# Side-chain recognition between a nanobody and thioredoxin

The target is thioredoxin from the thioautotrophic gill symbiont of Bathymodiolus thermophilus.

Target sequence: MAVLELNKSNFDDTIQKNDIVVLDFWAPWCGPCKQFAPTYDAVSEKISDVVFAKINTEDEQELGAQFQIRSIPTLMIFREQIAIFSQPGALSGADLEAVIKKAQELDMDKVREEIAKNQKDG

Starting nanobody, numbered sequentially along the chain: DVQLVESGGGLVQAGGSLRVSCAASGRTDGTYAMGWFRQAPGKEREFVAAIFLLSDSTYYADSVKGRFTISRDSAKNTVYLQMNSLKPEDTAVYYCAAISYGVDLNYQREESYAYWGQGTQVTVSS

Computed backbone of the complex, before any changes:
């Protein structure tokens, strides 16, 4: 599946309508981001049923700020509209594949229970 | 934190229209989405509509699609729910709620919404 370019106009629809979305926050001036791009693209071609997306933080400064992106590249993974992975830095292809497989195997009922428990305070 | 105050509820005849408003104040800069929920007497609270603040994309429960419109005025930090072709089964307390950017962004789940208003009563008579 081709890597989707996300922006403020399609971000919400993409998150809301897909089970798993992988996000690469990057910028054209970022050397490490450009070095990572071929790895990201290769993994995206290996894994179906997962949306791979990228966000150019120069064009989408508000999205970057809202997710508190302080360094690039940063990878995030949403499963069922829940951010289950957020890490600064690139990953090897093998590590990215492994994290995505773990995301596919998560018990999302348990994840939602943990989030609800941490949010409730009375 | 975000404070939400609903207004505009009231009594309206079936087939009529009503607009409710939700004014947001406080630290609103981290808000991902705002939505409306409703709770009829003796029933569970249910999702009605949501709007995403960066995109202005809107989503509706099937029971209100085509009759209700959610919109916002970003200058006033206010979200509106225009309710047309009202039916007695639309009678409920209507709650405004907000999702912050963060971990859970599912607009349909009550648990995703960190902030809630006190609600405004809408009563539709036959």
């Amino acid at each position: 599946m081709a890597v989707l370019e996300l922006n403020k106009s399609n971000f919400d629809d993409t998150i809301q309508k897909n089970d798993i979305v992988v996000l690469d926050f990057w910028a054209p001036w970022c050397g490490p981001c450009k070095q990572f791009a071929p790895t990201y693209d290769a993994v995206s071609e290996k894994i179906s049923d997962v949306v791979f997306a990228k966000i150019n933080t120069e064009d989408e400064q508000e999205l970057g700020a809202q997710f508190q992106i302080r360094s690039i590249p940063t990878l995030m993974i949403f499963r069922e509209q829940i951010a289950i992975f957020s890490q600064p830095g690139a990953l090897s292809g093998a590590d990215l594949e492994a994290v995505i497989k773990k995301a596919q195997e998560l018990d999302m009922d348990k994840v939602r229970e943990e989030i609800a428990k941490n949010q409730k305070d009375g | 934190d975000v404070q939400l105050v609903e207004s505009g509820g009231g009594l309206v005849q079936a087939g009529g229209s009503l607009r409710v408003s939700c004014a947001a104040s406080g630290r609103t800069d981290g808000t991902y989405a705002m939505g409306w929920f409703r709770q009829a007497p003796g029933k569970e609270r249910e999702f009605v509509a949501a709007i995403f603040l960066l995109s202005d994309s809107t989503y509706y429960a099937d029971s209100v699609k085509g009759r209700f419109t959610i919109s916002r005025d970003s200058a006033k930090n206010t979200v509106y729910l225009q309710m047309n072709s009202l039916k007695p089964e639309d009678t409920a307390v209507y709650y405004c709620a907000a999702i912050s950017y963060g971990v859970d962004l599912n607009y349909q789940r009550e648990e995703s919404y960190a902030y809630w208003g006190q609600g405004t009563q809408v009563t539709v008579s036959s």

All structures and binding outcomes described here are computed predictions, not measurements.

## 1. Y59F

When Y59F is introduced into the starting design, which serves as the reference, predicted binding declines. In CDR2, binder Y59 hydrogen-bonds to target D13. Phenylalanine keeps the ring but lacks the hydroxyl, and the candidate has no reliably modelled pose, suggesting that this polar link helps position the binder.

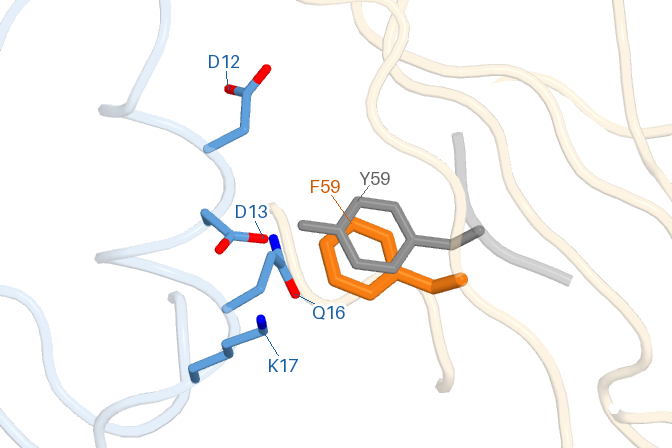
Y59F near target D12, D13, Q16 and K17, with the old side chain gray, the new one orange and target residues blue. Only one of the repeated predictions is pictured each time, with dashes for its possible hydrogen bonds; a bond that most other predictions lack is treated as absent in the text.

## 2. Y32W and Y107M

Modelled with the target, the candidate carrying Y32W and Y107M appears to be a weaker binder. In the reference, Y32 of CDR1 touches target F11 and D12 and hydrogen-bonds to Q16, against which Y107 of CDR3 also rests. Both phenol groups are replaced, but the new geometry is uncertain and neither mutation can be blamed alone.

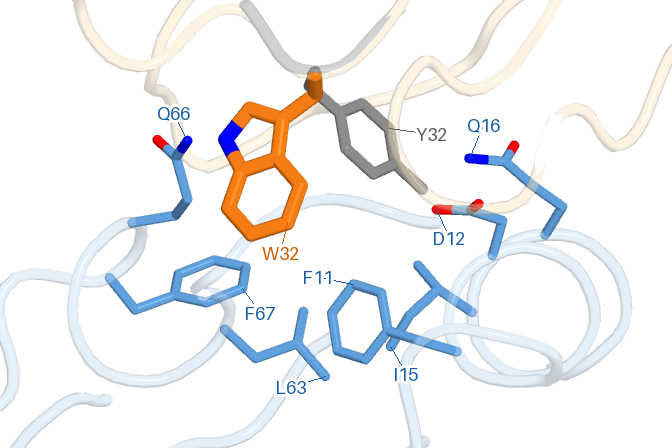
Y32W laid onto the reference pose, with target residues including F11, D12 and Q16.

## 3. N106S

Computationally, the binder carrying N106S compares favorably with the reference. Binder N106 in CDR3 both touches and hydrogen-bonds to target Q81, whereas serine keeps only the touch. A smaller polar group may fit more easily, although the contacts do not explain the gain. This candidate becomes the reference.

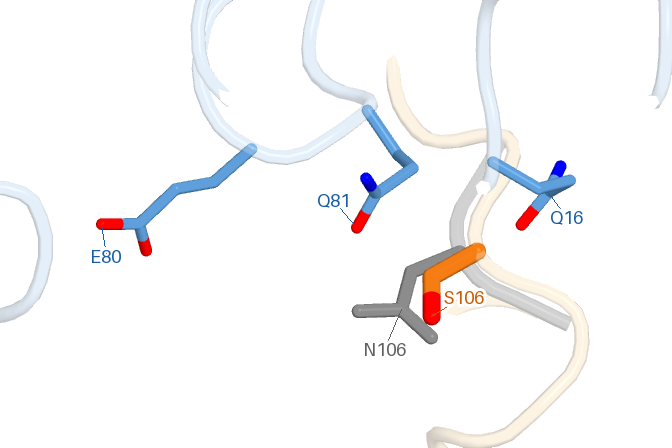
N106S beside target Q16, E80 and Q81.

## 4. L105Q

The L105Q candidate is expected to bind far less avidly than the reference. Binder L105 lies against target F67 and F78, while its backbone hydrogen-bonds to target Q16 and the Q81 backbone. Glutamine could offer the same backbone groups, yet no dependable pose emerges. Its polar amide is probably a poor partner for the nonpolar rings.

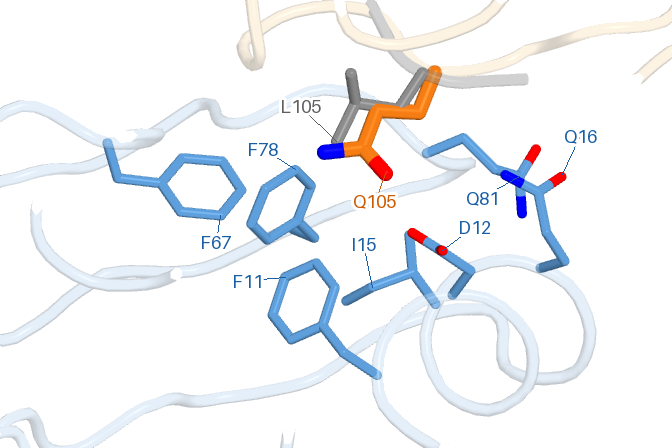
L105Q among target residues including Q16, F67, F78 and Q81.

## 5. D104Q and S106T

When D104Q and S106T enter the reference, predicted binding falls sharply. Binder D104 and S106 contact target I82 and Q81, respectively. One mutation lengthens a side chain and removes its charge; the other adds a branch near the backbone. Either might disturb this closely fitted stretch of CDR3, but the new contacts are unresolved.

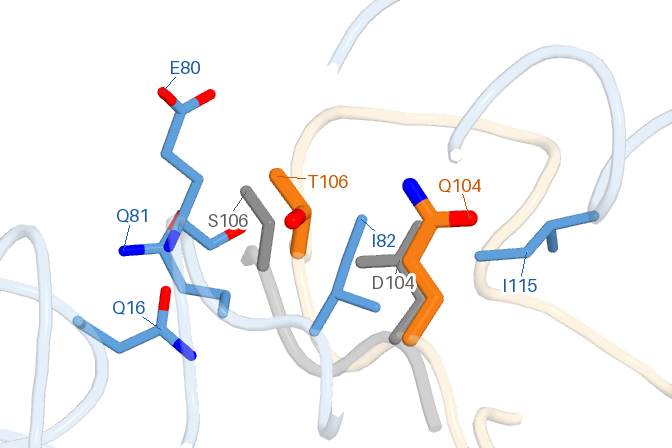
D104Q and S106T with target residues including Q81 and I82.

## 6. R109Y

The modelled R109Y candidate seems a much weaker binder. Binder R109 lies against target R112 despite their like charges, so a neutral replacement might look helpful. With tyrosine, however, the binder cannot be placed with confidence. Arginine's reach and flexibility may matter more than the repulsion, though the contacts do not establish this.

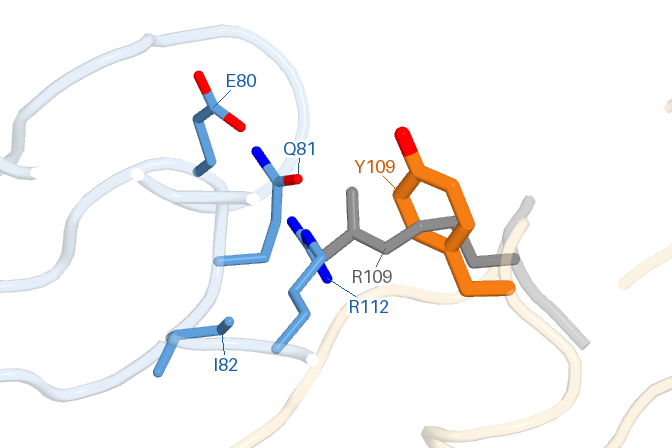
R109Y near target E80, Q81, I82 and R112.

## 7. L54F and V103A

Computationally, the binder carrying L54F and V103A compares very unfavorably with the reference. Binder L54 fits against target K8, E62 and L63. Binder V103 touches target I115 and shares a backbone hydrogen bond with A83. Phenylalanine may crowd the first site and alanine underfill the second, but the pose is uncertain and the effects are inseparable.

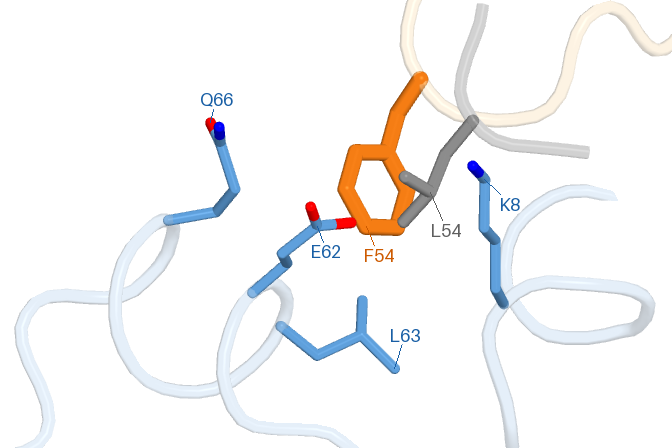
L54F beside target K8, E62, L63 and Q66.

## 8. S57Q and Y107W

The candidate with S57Q and Y107W is predicted to bind far less avidly than the reference. Binder S57 has no consistent target partner, whereas Y107 rests on target Q16 and hydrogen-bonds to it through the backbone. Both replacements add bulk, which may be hard to accommodate, although no trustworthy arrangement is available to confirm this.

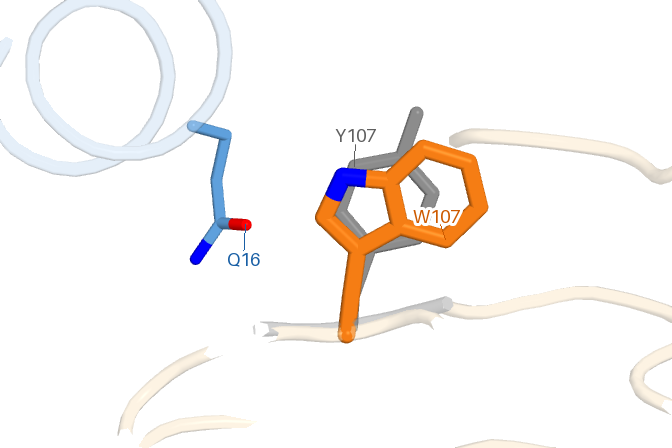
Y107W next to target Q16.

## 9. Y107F and R109V

With Y107F and R109V introduced, computed binding drops steeply. The binder loses a hydroxyl from the ring that meets target Q16, and a short branched side chain replaces the arginine that reaches target R112. The pose is unsettled. The result agrees with R109Y in suggesting a role for arginine, without isolating it.

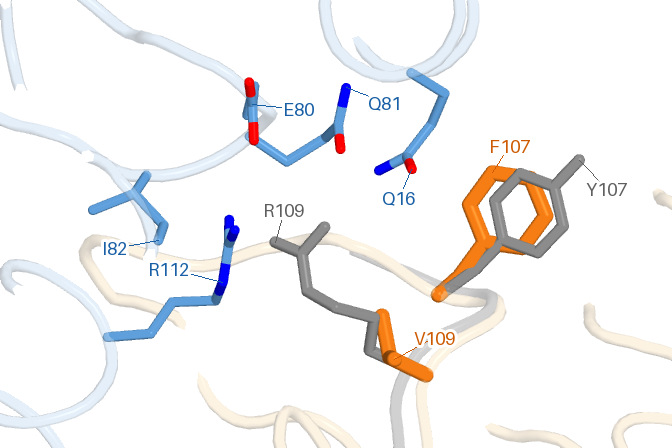
Y107F and R109V laid onto the reference pose, with target residues including Q16 and R112.

## 10. F52V

In the modelled complex, the F52V candidate appears to bind more weakly. Binder F52 spreads its ring against target D12 and Q16. Valine is also hydrophobic but probably too short to cover this helical surface, and its placement remains in doubt.

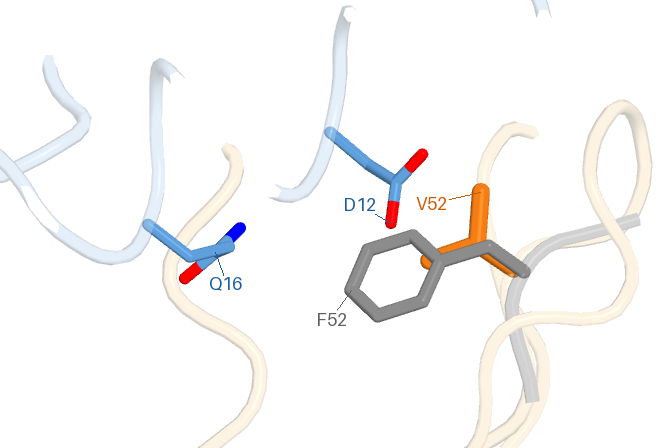
F52V beside target D12 and Q16.

## 11. S55H and R109E

By computation, the binder carrying S55H and R109E fares much worse than the reference. Binder S55 touches target S9 and hydrogen-bonds to D12, in a space that histidine may overfill. Glutamate could in principle attract target R112, but no convincing complex forms, and any such benefit fails to rescue the pair.

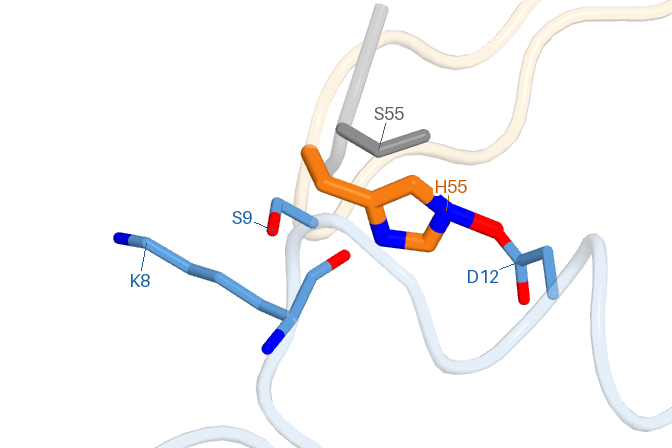
S55H near target K8, S9 and D12.

## 12. E111P

The E111P candidate is expected to bind less avidly than the reference. Binder E111 only grazes target Q119, while proline gains a backbone hydrogen bond to it. The contacts therefore do not explain the decline; lost charge or a more constrained CDR3 backbone may outweigh the new bond.

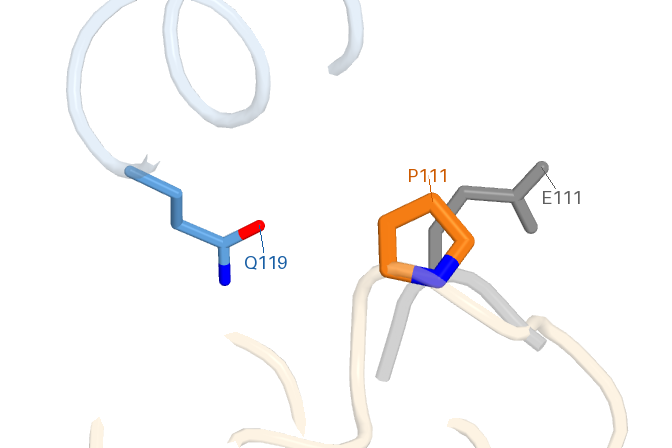
E111P next to target Q119.

## 13. Y101R

When Y101R is introduced into the reference, predicted binding improves greatly. Binder Y101 lies against target Q66 and F67, whereas arginine contacts Q66 and Q68. Binder Y32 now meets target Q66 and F67, suggesting that the slender, flexible arginine leaves room for this ring to settle.

The rearrangement has costs: binder D29 loses its backbone hydrogen bond to target Q66, and target Q16 loses its hydrogen bond with binder Y32 and its contact with F52. The candidate, carrying N106S and Y101R, becomes the reference.

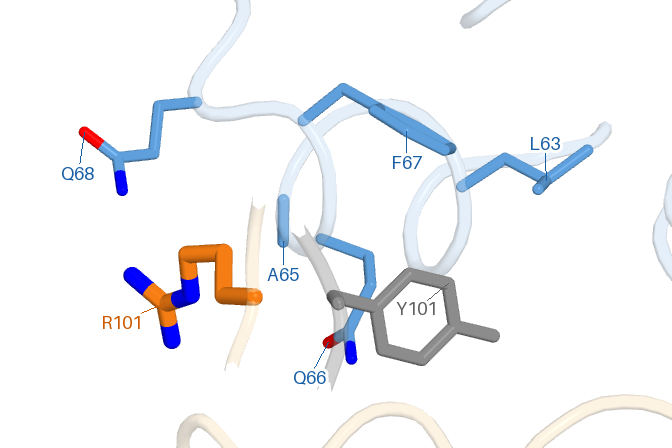
Y101R among target residues including Q66, F67 and Q68.

## 14. Y32N and D104P

Modelled with the target, the candidate with Y32N and D104P seems a far weaker binder. Binder Y32 in the reference hydrogen-bonds to target D12 and touches D12, Q66 and F67, a span asparagine is unlikely to cover. Proline may also distort the binder backbone beside target I82. Without a secure pose, either explanation remains open.

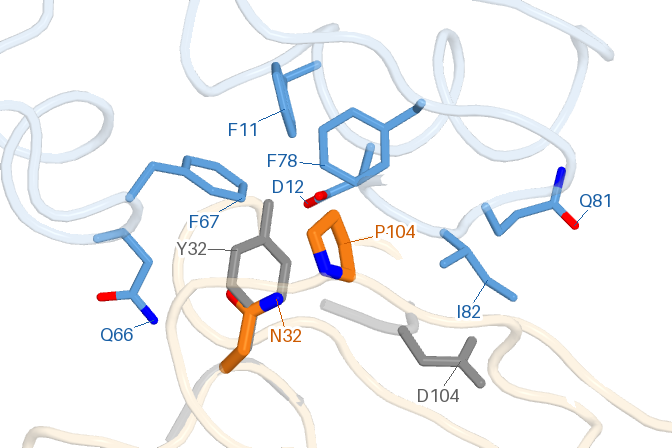
Y32N and D104P laid onto the reference pose, with target residues including D12, Q66, F67 and I82.

## 15. S55L and Y107F

Computationally, the binder carrying S55L and Y107F compares very poorly with the reference. Leucine cannot reproduce the serine hydroxyl's bonding to target D12, while phenylalanine retains a ring that could meet target Q16. The new contacts are indeterminate. As with S55H, enlarging the serine is a plausible cause, but neither candidate tests it alone.

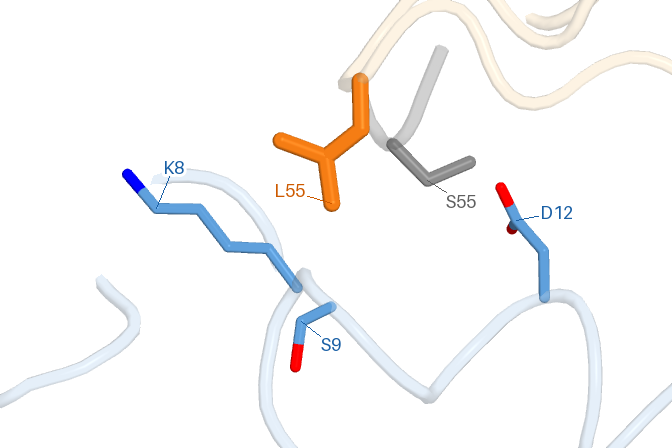
S55L near target K8, S9 and D12.

## 16. Y107P

The Y107P candidate is predicted to bind much less avidly than the reference. Proline scarcely reaches target Q16, on which tyrosine rests. Binder F52 regains contact with Q16, but binder Y32 loses its hydrogen bond to target D12 and its contact with F67, and binder Y59 loses its bond to target D13. The disturbance seems to spread beyond CDR3.

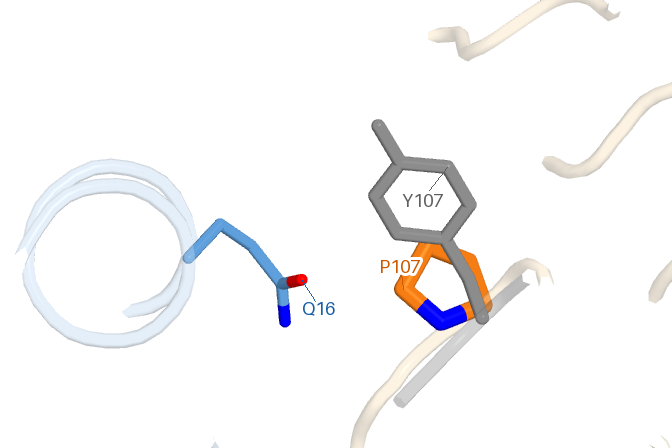
Y107P beside target Q16.

## 17. Y107I

When Y107I enters the reference, predicted binding declines. Isoleucine maintains contact with target Q16, and binder F52 regains it, but binder Y32 parts from target F67. The loss is milder than with proline, which suggests that packing on Q16 helps but that a branched aliphatic group does not fully replace the ring.

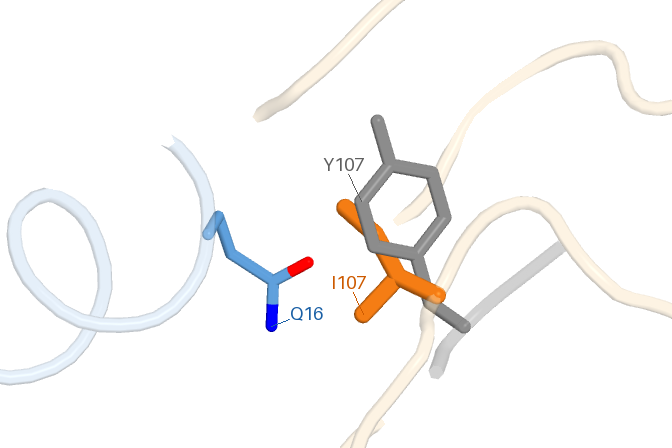
Y107I beside target Q16.

## 18. L105Y and Y107H

Modelled in the complex, the candidate with L105Y and Y107H appears to be a much stronger binder. Binder Y105 preserves the backbone hydrogen bonds to target Q16 and Q81 and presents an aromatic face to F67 and F78. Binder H107 still rests on target Q16 and adds hydrogen bonds to it through both backbone and side chain.

Elsewhere, binder F52 and S106 pick up contacts with target Q16 and Q81, respectively, and binder Y59 bonds to the target D13 backbone, while binder R101 stops packing against target Q66. Aromatic packing and a compact polar ring may both contribute, but their shares cannot be separated. Both mutations are retained.

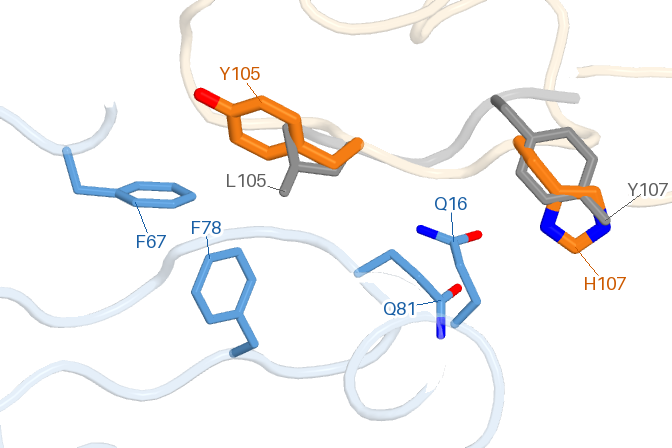
L105Y and Y107H with target Q16, F67, F78 and Q81.

## What the target asks of a binder

The best design carries Y101R, L105Y, N106S and Y107H, all in CDR3. Its interface is modelled with confidence, and its predicted binding is far better than that of the starting nanobody.

Final sequence: DVQLVESGGGLVQAGGSLRVSCAASGRTDGTYAMGWFRQAPGKEREFVAAIFLLSDSTYYADSVKGRFTISRDSAKNTVYLQMNSLKPEDTAVYYCAAISRGVDYSHQREESYAYWGQGTQVTVSS

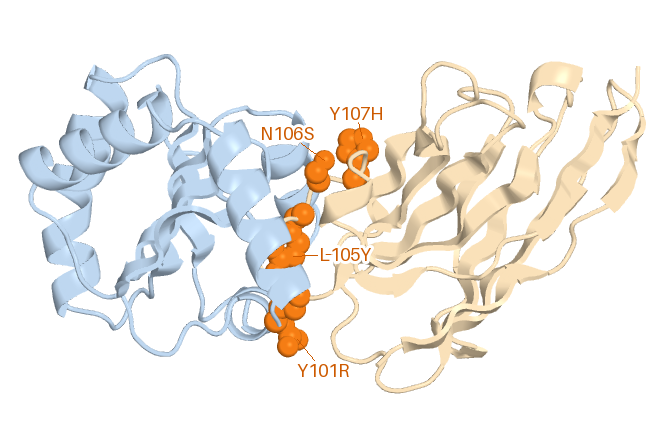
The whole final complex, with the target pale blue, the binder pale orange and the side chains changed by Y101R, L105Y, N106S and Y107H as orange spheres.

The predictions favor a CDR3 whose backbone pairs with target A83 and Q81 through binder positions 103 and 105. Position 105 suits a large side chain with nonpolar surface for target F67 and F78, such as leucine or, in the best design, tyrosine. Nearby, the favored binder has a small serine at 106, a histidine at 107 that hydrogen-bonds to target Q16, and an arginine at 101 that bonds to the target Q66 backbone.

In the other loops, the predictions favor keeping the rings of binder Y32 and F52 against the helix bearing target D12, and the hydroxyl of binder Y59 for target D13. Binder L54, S55, V103 and D104 also remain, although the evidence for them, as for Y32, comes only from paired mutations.

The models disfavor a polar amide at binder position 105, a shortened side chain at 52, isoleucine at 107, and proline at 107 or 111. They also favor leaving binder R109 beside target R112: despite the like charges, every candidate that replaces it is predicted to bind far more weakly.